# Side-chain replacements in a nanobody against a Variovorax monooxygenase

Our target was the antibiotic biosynthesis monooxygenase from Variovorax.

Target sequence: MIIVTGHAIAREGADEAMQKLAVEHVLRSRAEPGCVSHEVCRDVQQPQRFVFVERWRDMAALQAHFQVEASRQFAKSMAQLSDGRPEMAIYQAEAVKLA

Starting nanobody, numbered sequentially along the chain: QVQLVESGGGLVQAGGSLRLSCAASGSISSIVVIGWYRQAPGKQREVVATSFKDGETYYADSVKGRFTISRDNDKNTVDLQMNNLKPEDTADYYCRAGAISGTLKAYEYWGQGTQVTVSS

Predicted starting complex, target first:
């Protein structure tokens, strides 16, 4: 299982545009093979901060996602709307059972 | 709100063809992605074919060259032409739509499903 976390802070006046791009990206990404889940949320303590949480079956699925032209364009548009650099982290993960 | 109704499922012999149809109604102008998913007994639901609002299409590797997704904007339908069917294509087939409305909220809608059985 691959987990991706991402964060972006919308610059002043850009949060509605960022929300539109984020929602479209989530809907498109969920329709890709190997996407287990893809979600975007606004941070309730910092409403200009958008948080992405993604689950991908394996690294091959995530790499294919990075090659989708719409995903590449999304990354460019997000950078243009952001205050500072958007952040992303990728983790190899397995579910842990609690006894 | 969007409603999706599938049709066209049935029993077919291996090597045969079927055409599934998904009729969309309601707030259909809000749909940005629509496609076909399938779930075989004991398996996870998987994407089969997807049609995006911009005209781009996507196919799972297992169906490329055999299945074709198409839209009819006059009838508000999305069809899946399935050729050269194999026993492993046996599943419940579901139509799924992703929509964006008003305040840029995302909604997902599912049809009730249509059964496809491919006998050897």

Every structure and binding outcome here came from computer prediction, and none was measured.

## D54->H/K105->H

Let's begin with two replacements at once. The binder's D54, in CDR2, formed a salt bridge with the target's R28, while K105, in CDR3, only brushed the target's V23. Against the starting design, the double histidine variant was predicted to lose on binding.

It had no reliable pose to inspect. Giving up the acidic partner of R28 was a plausible cost, but either replacement could have been responsible. The starting sequence remained the working design.

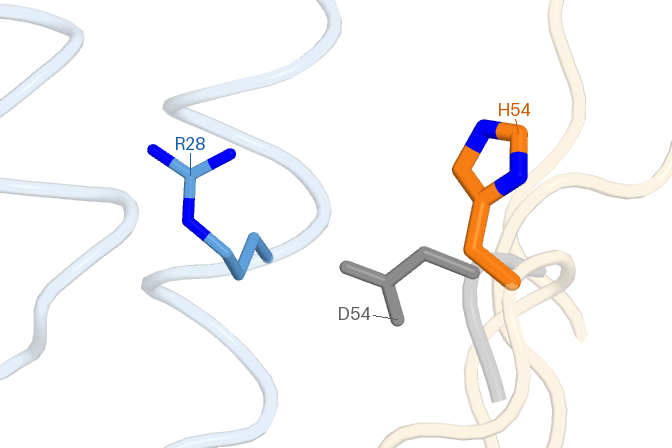
D54->H beside the target's R28, with the old side chain in gray, the new one in orange and target residues in blue. Each close-up shows one of several predicted models, with close polar atoms joined by dashes; the text counts only contacts that most of the models share.

## A99->K

The binder's A99, in CDR3, lightly touched the target's L27. Once lysine was introduced, the predicted interaction persisted more or less unaltered.

K99 made the same faint contact, so its extra length and charge apparently found little to engage. The working design kept alanine.

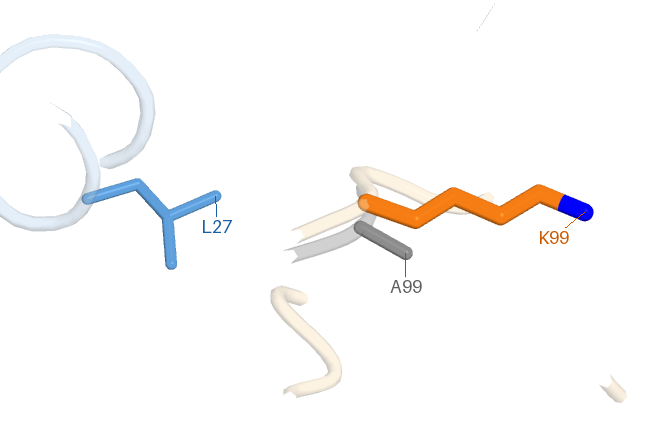
A99->K near the target's L27.

## S30->G/Y58->M

The binder's S30, in CDR1, had no stable contact with the target, and Y58, in CDR2, rested on the target's loop residue P33. The computed call for this pair was better binding.

G30 still made no steady contact, but M58 reached the target's E32, P33 and V68. The binder's V33 and framework V47 picked up the target's A31, and V47 also met E32. Meanwhile V33 lost the target's L27, and the binder's L104 lost E16 and Q19. Flexible methionine may have fitted between the target's loops better than a rigid ring, although the glycine could also have contributed. Both replacements entered the working design.

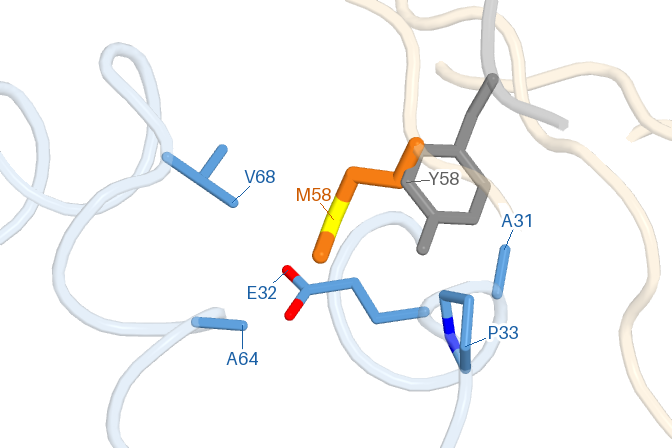
Y58->M with the target's A31, E32, P33, A64 and V68.

## E108->Y

The binder's E108, in CDR3, had originally formed a salt bridge with the target's R30, but by now lay against L27. Swapped into the working design, tyrosine boosted predicted binding.

Y108 leaned on both L27 and R30 and made a hydrogen bond to the arginine, though a salt bridge between the binder's K53 and the target's E24 disappeared. The likely advantage was a broad ring that could cover leucine and the arginine's stalk while still offering a polar group. Y108 was carried forward.

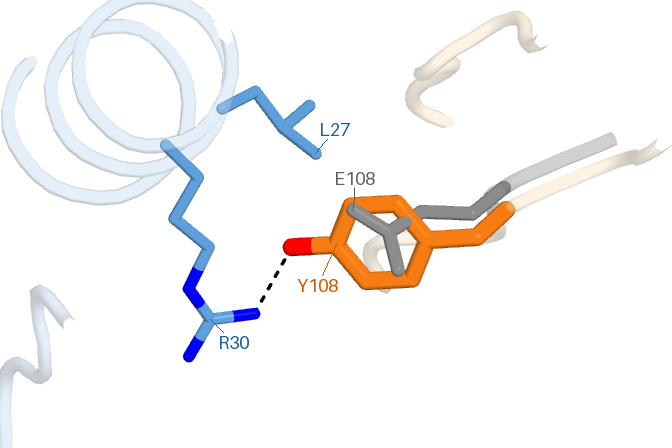
E108->Y with the target's L27 and R30.

## L104->W

Also in CDR3, the binder's L104 sat against K20 on the target's helix. One would expect the tryptophan variant, from the modelling, to bind about as tightly as the working design.

W104 merely grazed the target's Q19 and V23, and the binder's A106 lost its packing with L27. The larger ring seemed to find no pocket, so leucine stayed.

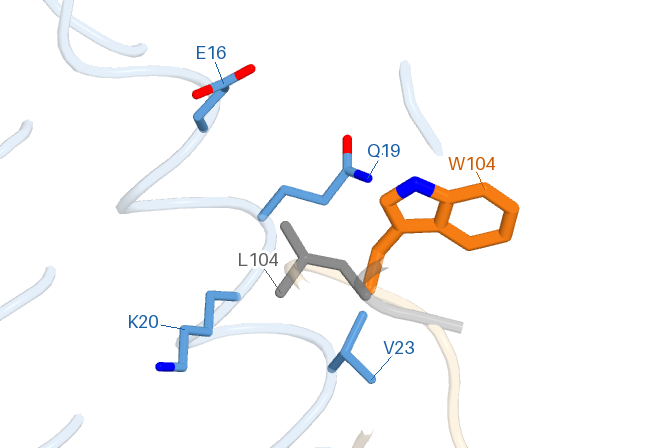
L104->W alongside the target's E16, Q19, K20 and V23.

## R96->T

The binder's R96, at the base of CDR3, made only glancing contact with the target's R30. With threonine there, predicted affinity was greatly diminished relative to the working design.

No dependable pose emerged, and so faint a contact hardly explained the loss. Perhaps the arginine supported the shape of CDR3 itself. It was retained.

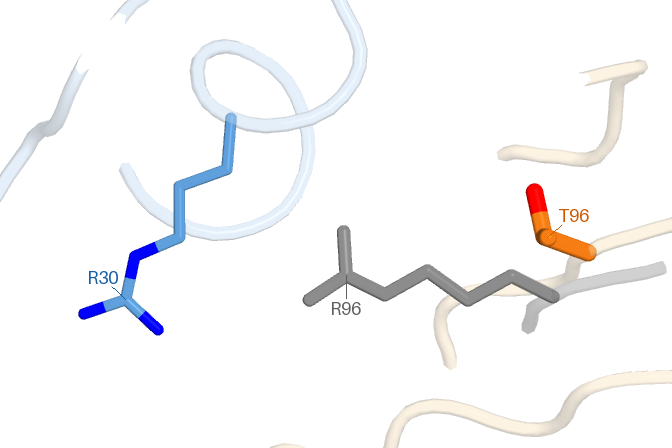
R96->T near the target's R30.

## T50->D

Now to CDR2, where the binder's T50 nestled against the target's A31 and hydrogen-bonded to its backbone. Against the working design, aspartate was predicted to lose heavily on binding.

The variant could not be placed with confidence. Threonine can donate a hydrogen bond from its hydroxyl, which a charged aspartate cannot do, and burying that charge near the target's E32 may have added a penalty. T50 stayed.

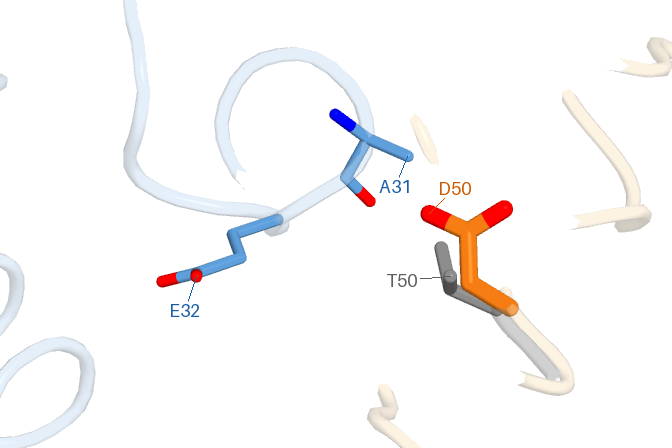
T50->D with the target's A31 and E32, the variant laid onto the earlier design's pose.

## F52->Q

The binder's F52, in CDR2, lay against the target's R28 and V68. Once glutamine was introduced, the modelled interaction weakened.

Q52 kept R28 but lost V68. Elsewhere, the binder's V47 left the target's A31 and its I100 left L27. The binder gained a salt bridge from D61 to the target's R57 and a contact from L104 to Q19, evidently too little to compensate. The aromatic ring probably spanned helix and loop better than a slim polar chain, and it remained.

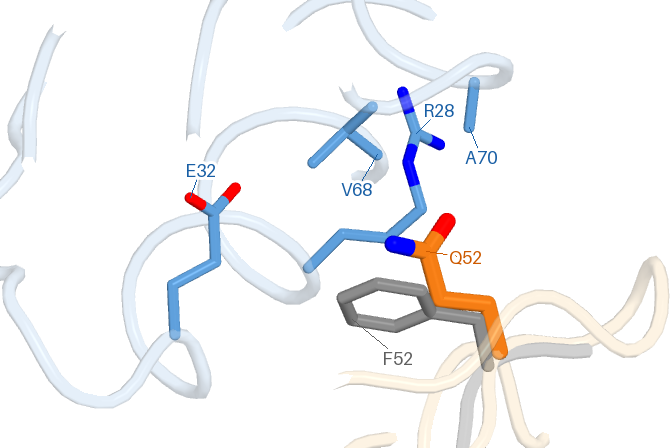
F52->Q among the target's R28, E32, V68 and A70.

## A106->G

The binder's A106, in CDR3, pressed against the target's L27. For glycine, the computed call was far better binding.

G106 itself only skimmed the target's V23 and L27, so look at its neighbors. The binder's I100 gained the target's K20, while L104 regained E16 and made a backbone hydrogen bond to Q19. In exchange, I100 lost L27, V47 lost A31, and Y108 lost its hydrogen bond to R30. Removing a methyl group, or freeing the backbone, probably let CDR3 settle differently along the target's helix. This became the working design.

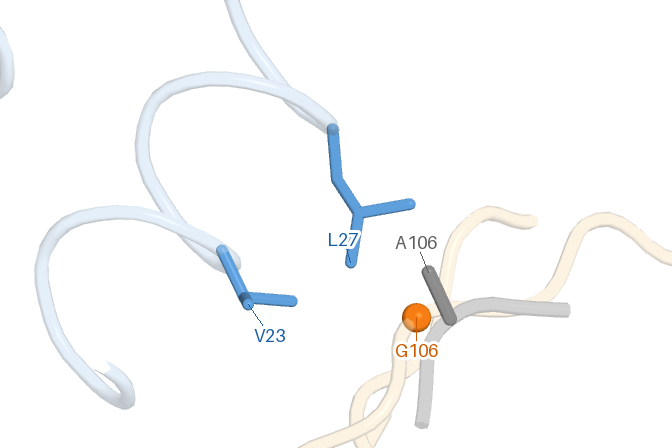
A106->G beside the target's V23 and L27.

## R96->Q/G98->D

In CDR3, the binder's R96 now brushed the target's R30 and A31, and G98 brushed L27. Swapped into the working design, glutamine and aspartate severely impaired predicted binding.

The binder adopted a different pose, in which Q96 had no steady contact and D98 formed a salt bridge with R30. An attractive charge pair, then, was no guarantee of a better complex. Losing R96 again was a reasonable suspect, but crowding at position 98 could also have mattered. Neither replacement was kept.

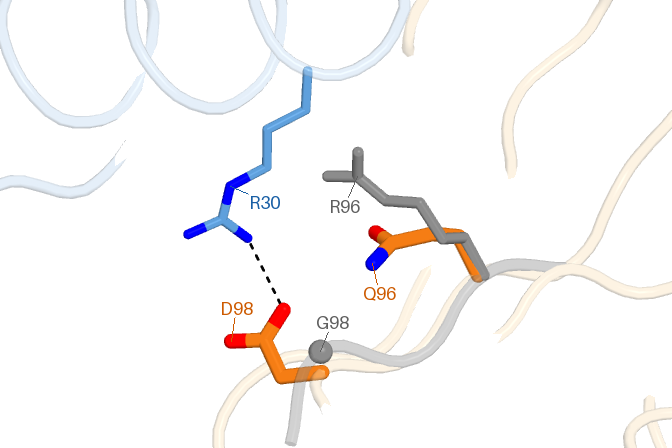
R96->Q/G98->D with the target's R30, the old binder laid onto the new pose.

## T50->V

The binder's T50 still touched the target's A31 and hydrogen-bonded to its backbone. One would expect the valine variant, on these predictions, to bind far more weakly than the working design.

Valine has nearly threonine's shape, and it preserved the packing, but it had no hydroxyl for the bond. The binder's V33 also lost the target's L27, M58 lost V68, and L104 lost its backbone bond to Q19. Together with the aspartate result, this suggested that the hydroxyl anchored the pose. Threonine stayed.

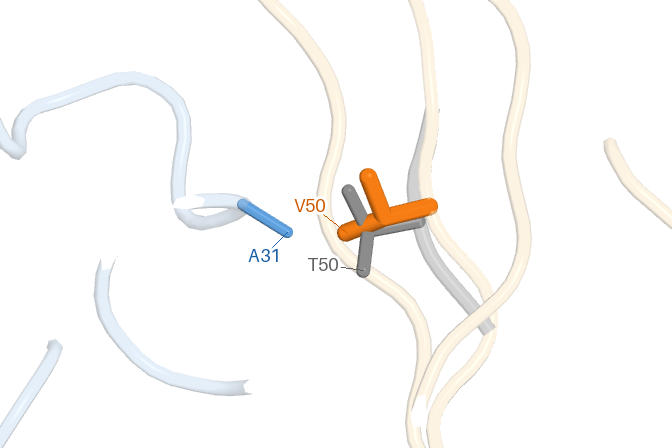
T50->V next to the target's A31.

## V33->R

In CDR1, the binder's V33 fitted against the target's L27, R28 and A31. With arginine, predicted affinity fell far below that of the working design.

There was no trustworthy pose. A long, positive side chain probably lacked room on this snug patch and would have faced the like charge of R28. Valine was kept.

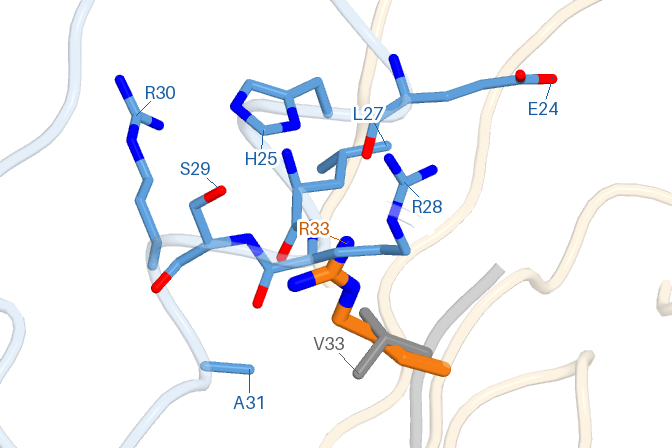
V33->R with the target's residues E24, H25 and L27 through A31, the variant laid onto the earlier design's pose.

## V33->F/M58->K

This design replaced the binder's V33, on the target's L27, R28 and A31, along with M58, on the target's E32, P33 and V68. Against the working design, the pair was predicted to lose by a wide margin.

F33 kept L27 and A31, and K58 kept only P33. The binder's F52 and E56 both left the target's V68, and E56 lost its backbone bond to E69. New contacts joined the binder's V32, F52 and K53 to the target's R28, A31 and E24, respectively. Either added bulk or added charge may have pulled CDR2 off the V68 loop. Both replacements were dropped.

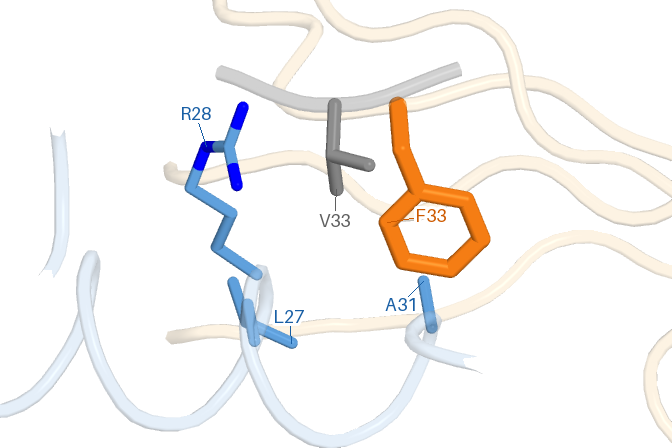
V33->F with the target's L27, R28 and A31.

## V33->A/I100->L

Here the binder's V33, with those same contacts, changed together with I100, which lay along the target's K20, V23 and E24. Once alanine and leucine were introduced, the predicted interaction weakened sharply.

A33 hardly reached R28 and A31, while L100 exchanged K20 for L27. The binder's F52 lost the target's V68, and L104 lost K20. Alanine may have underfilled its site, and leucine's different branching may have shifted CDR3, but the two effects could not be separated. The working design stood.

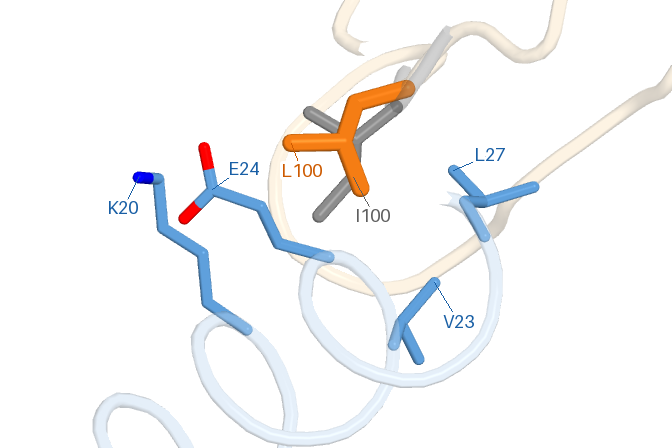
I100->L along the target's K20, V23, E24 and L27.

## E56->S

The binder's E56, in CDR2, touched the target's V68 and hydrogen-bonded to the backbone of E69. The computed call for serine was no real difference.

S56 made no lasting contact, and the binder's M58 lost V68 too. These contacts apparently contributed little on balance, perhaps because the glutamate also lay near the target's acidic E69. The working design kept E56.

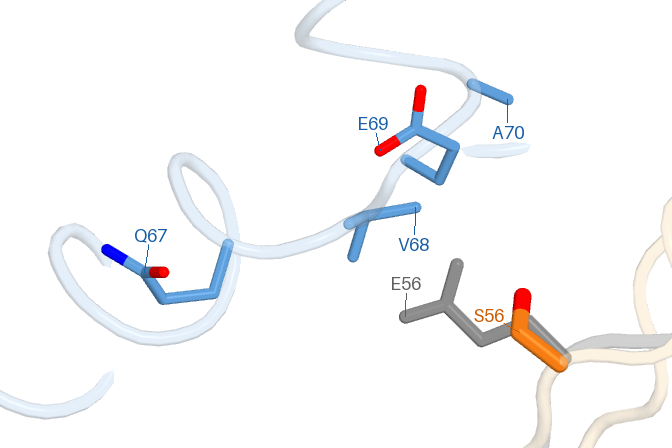
E56->S by the target's Q67, V68, E69 and A70.

## Y108->H

The binder's Y108 lay on the target's L27 and R30, its hydrogen bond now going to the backbone of L27. Swapped into the working design, histidine greatly impaired predicted binding.

H108 touched both residues but lacked the hydrogen bond. Its smaller, more polar ring may have covered this surface poorly, though the contacts alone did not explain so large a drop. Tyrosine stayed.

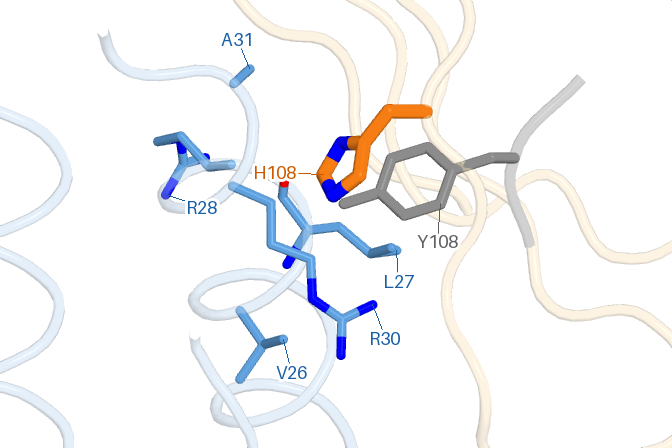
Y108->H among the target's V26, L27, R28, R30 and A31.

## E56->W/Y108->L

This design combined replacements of the binder's E56, on the target's V68 and E69, and Y108, on the target's L27 and R30. One would expect this variant, as modelled, to bind about as tightly as the working design.

W56 spread over the target's Q67, V68 and E69, while L108 only grazed L27, and the binder's T50 lost its bond to A31. Broader packing by tryptophan may have offset those losses, or leucine may simply have been better tolerated than histidine. Either way, the hydrogen bonds from positions 50 and 108 were not indispensable in every setting. Neither replacement was adopted.

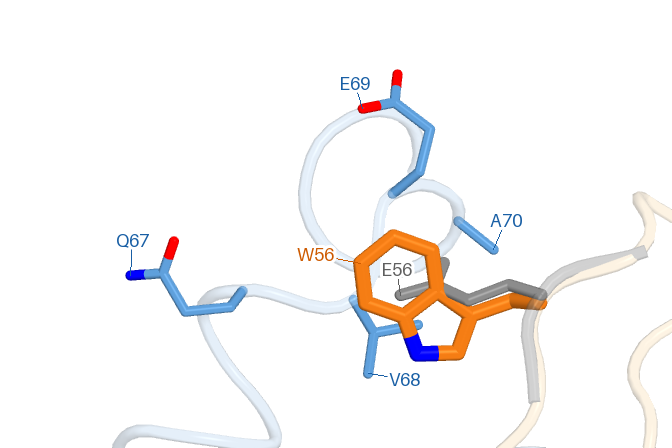
E56->W with the target's Q67, V68, E69 and A70.

## G98->N/Y107->R

The binder's G98 and Y107, both in CDR3, each made only light contact with the target's L27. With asparagine and arginine, predicted affinity was much diminished versus the working design.

No reliable pose was found, and the faint original contacts offered little explanation. The loop's shape may have depended on either residue, so both stayed.

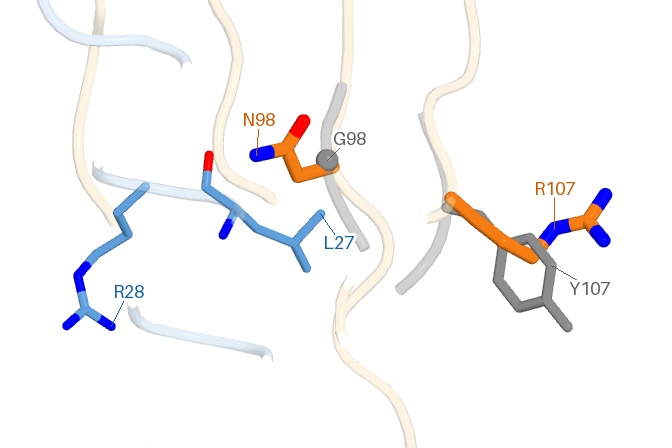
G98->N/Y107->R near the target's L27 and R28, the variant laid onto the earlier design's pose.

## The overall best design

The best design was the one reached with A106->G, carrying S30->G/Y58->M/A106->G/E108->Y in all. It had a confidently modelled interface and was predicted to bind far better than the starting nanobody.

Final sequence: QVQLVESGGGLVQAGGSLRLSCAASGSISGIVVIGWYRQAPGKQREVVATSFKDGETMYADSVKGRFTISRDNDKNTVDLQMNNLKPEDTADYYCRAGAISGTLKGYYYWGQGTQVTVSS

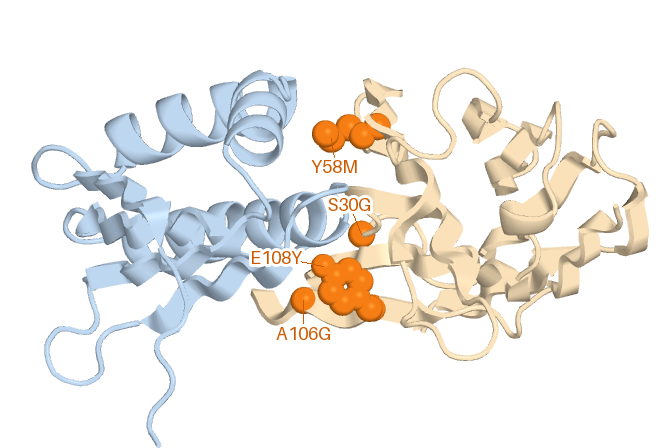
The whole final complex, with the target in pale blue, the binder in pale orange and the side chains that differ from the start as orange spheres.

## What this target wants from a binder

So what did the predictions favor? They favored a binder lying along the target's helix from E16 to A31 and reaching the loops at P33 and V68. On the helix, that meant compact hydrophobic side chains: the binder's V32 and V33 around the target's L27, I100 over K20, V23 and E24, and L104 over E16, Q19 and K20. Glycine at binder position 106 seemed to let CDR3 settle, and tyrosine at 108 covered the target's L27 and R30.

Toward the loops, the predictions favored the binder's T50, with its hydroxyl for the backbone of the target's A31, and aromatic F52 across R28 and V68. The binder's M58, though never tested alone, joined V47 at the target's P33. Binder positions 56, 99 and 104 tolerated the replacements tried, without predicted gain.

The things to avoid, by these predictions, were aspartate or valine at binder position 50, glutamine at 52, histidine at 108 and arginine at 33. Every design that changed V33, R96 or G98 fared far worse, although most carried a second replacement. The predictions favored leaving those residues alone, even where they scarcely touched the target, and preferred a close fit to added charge.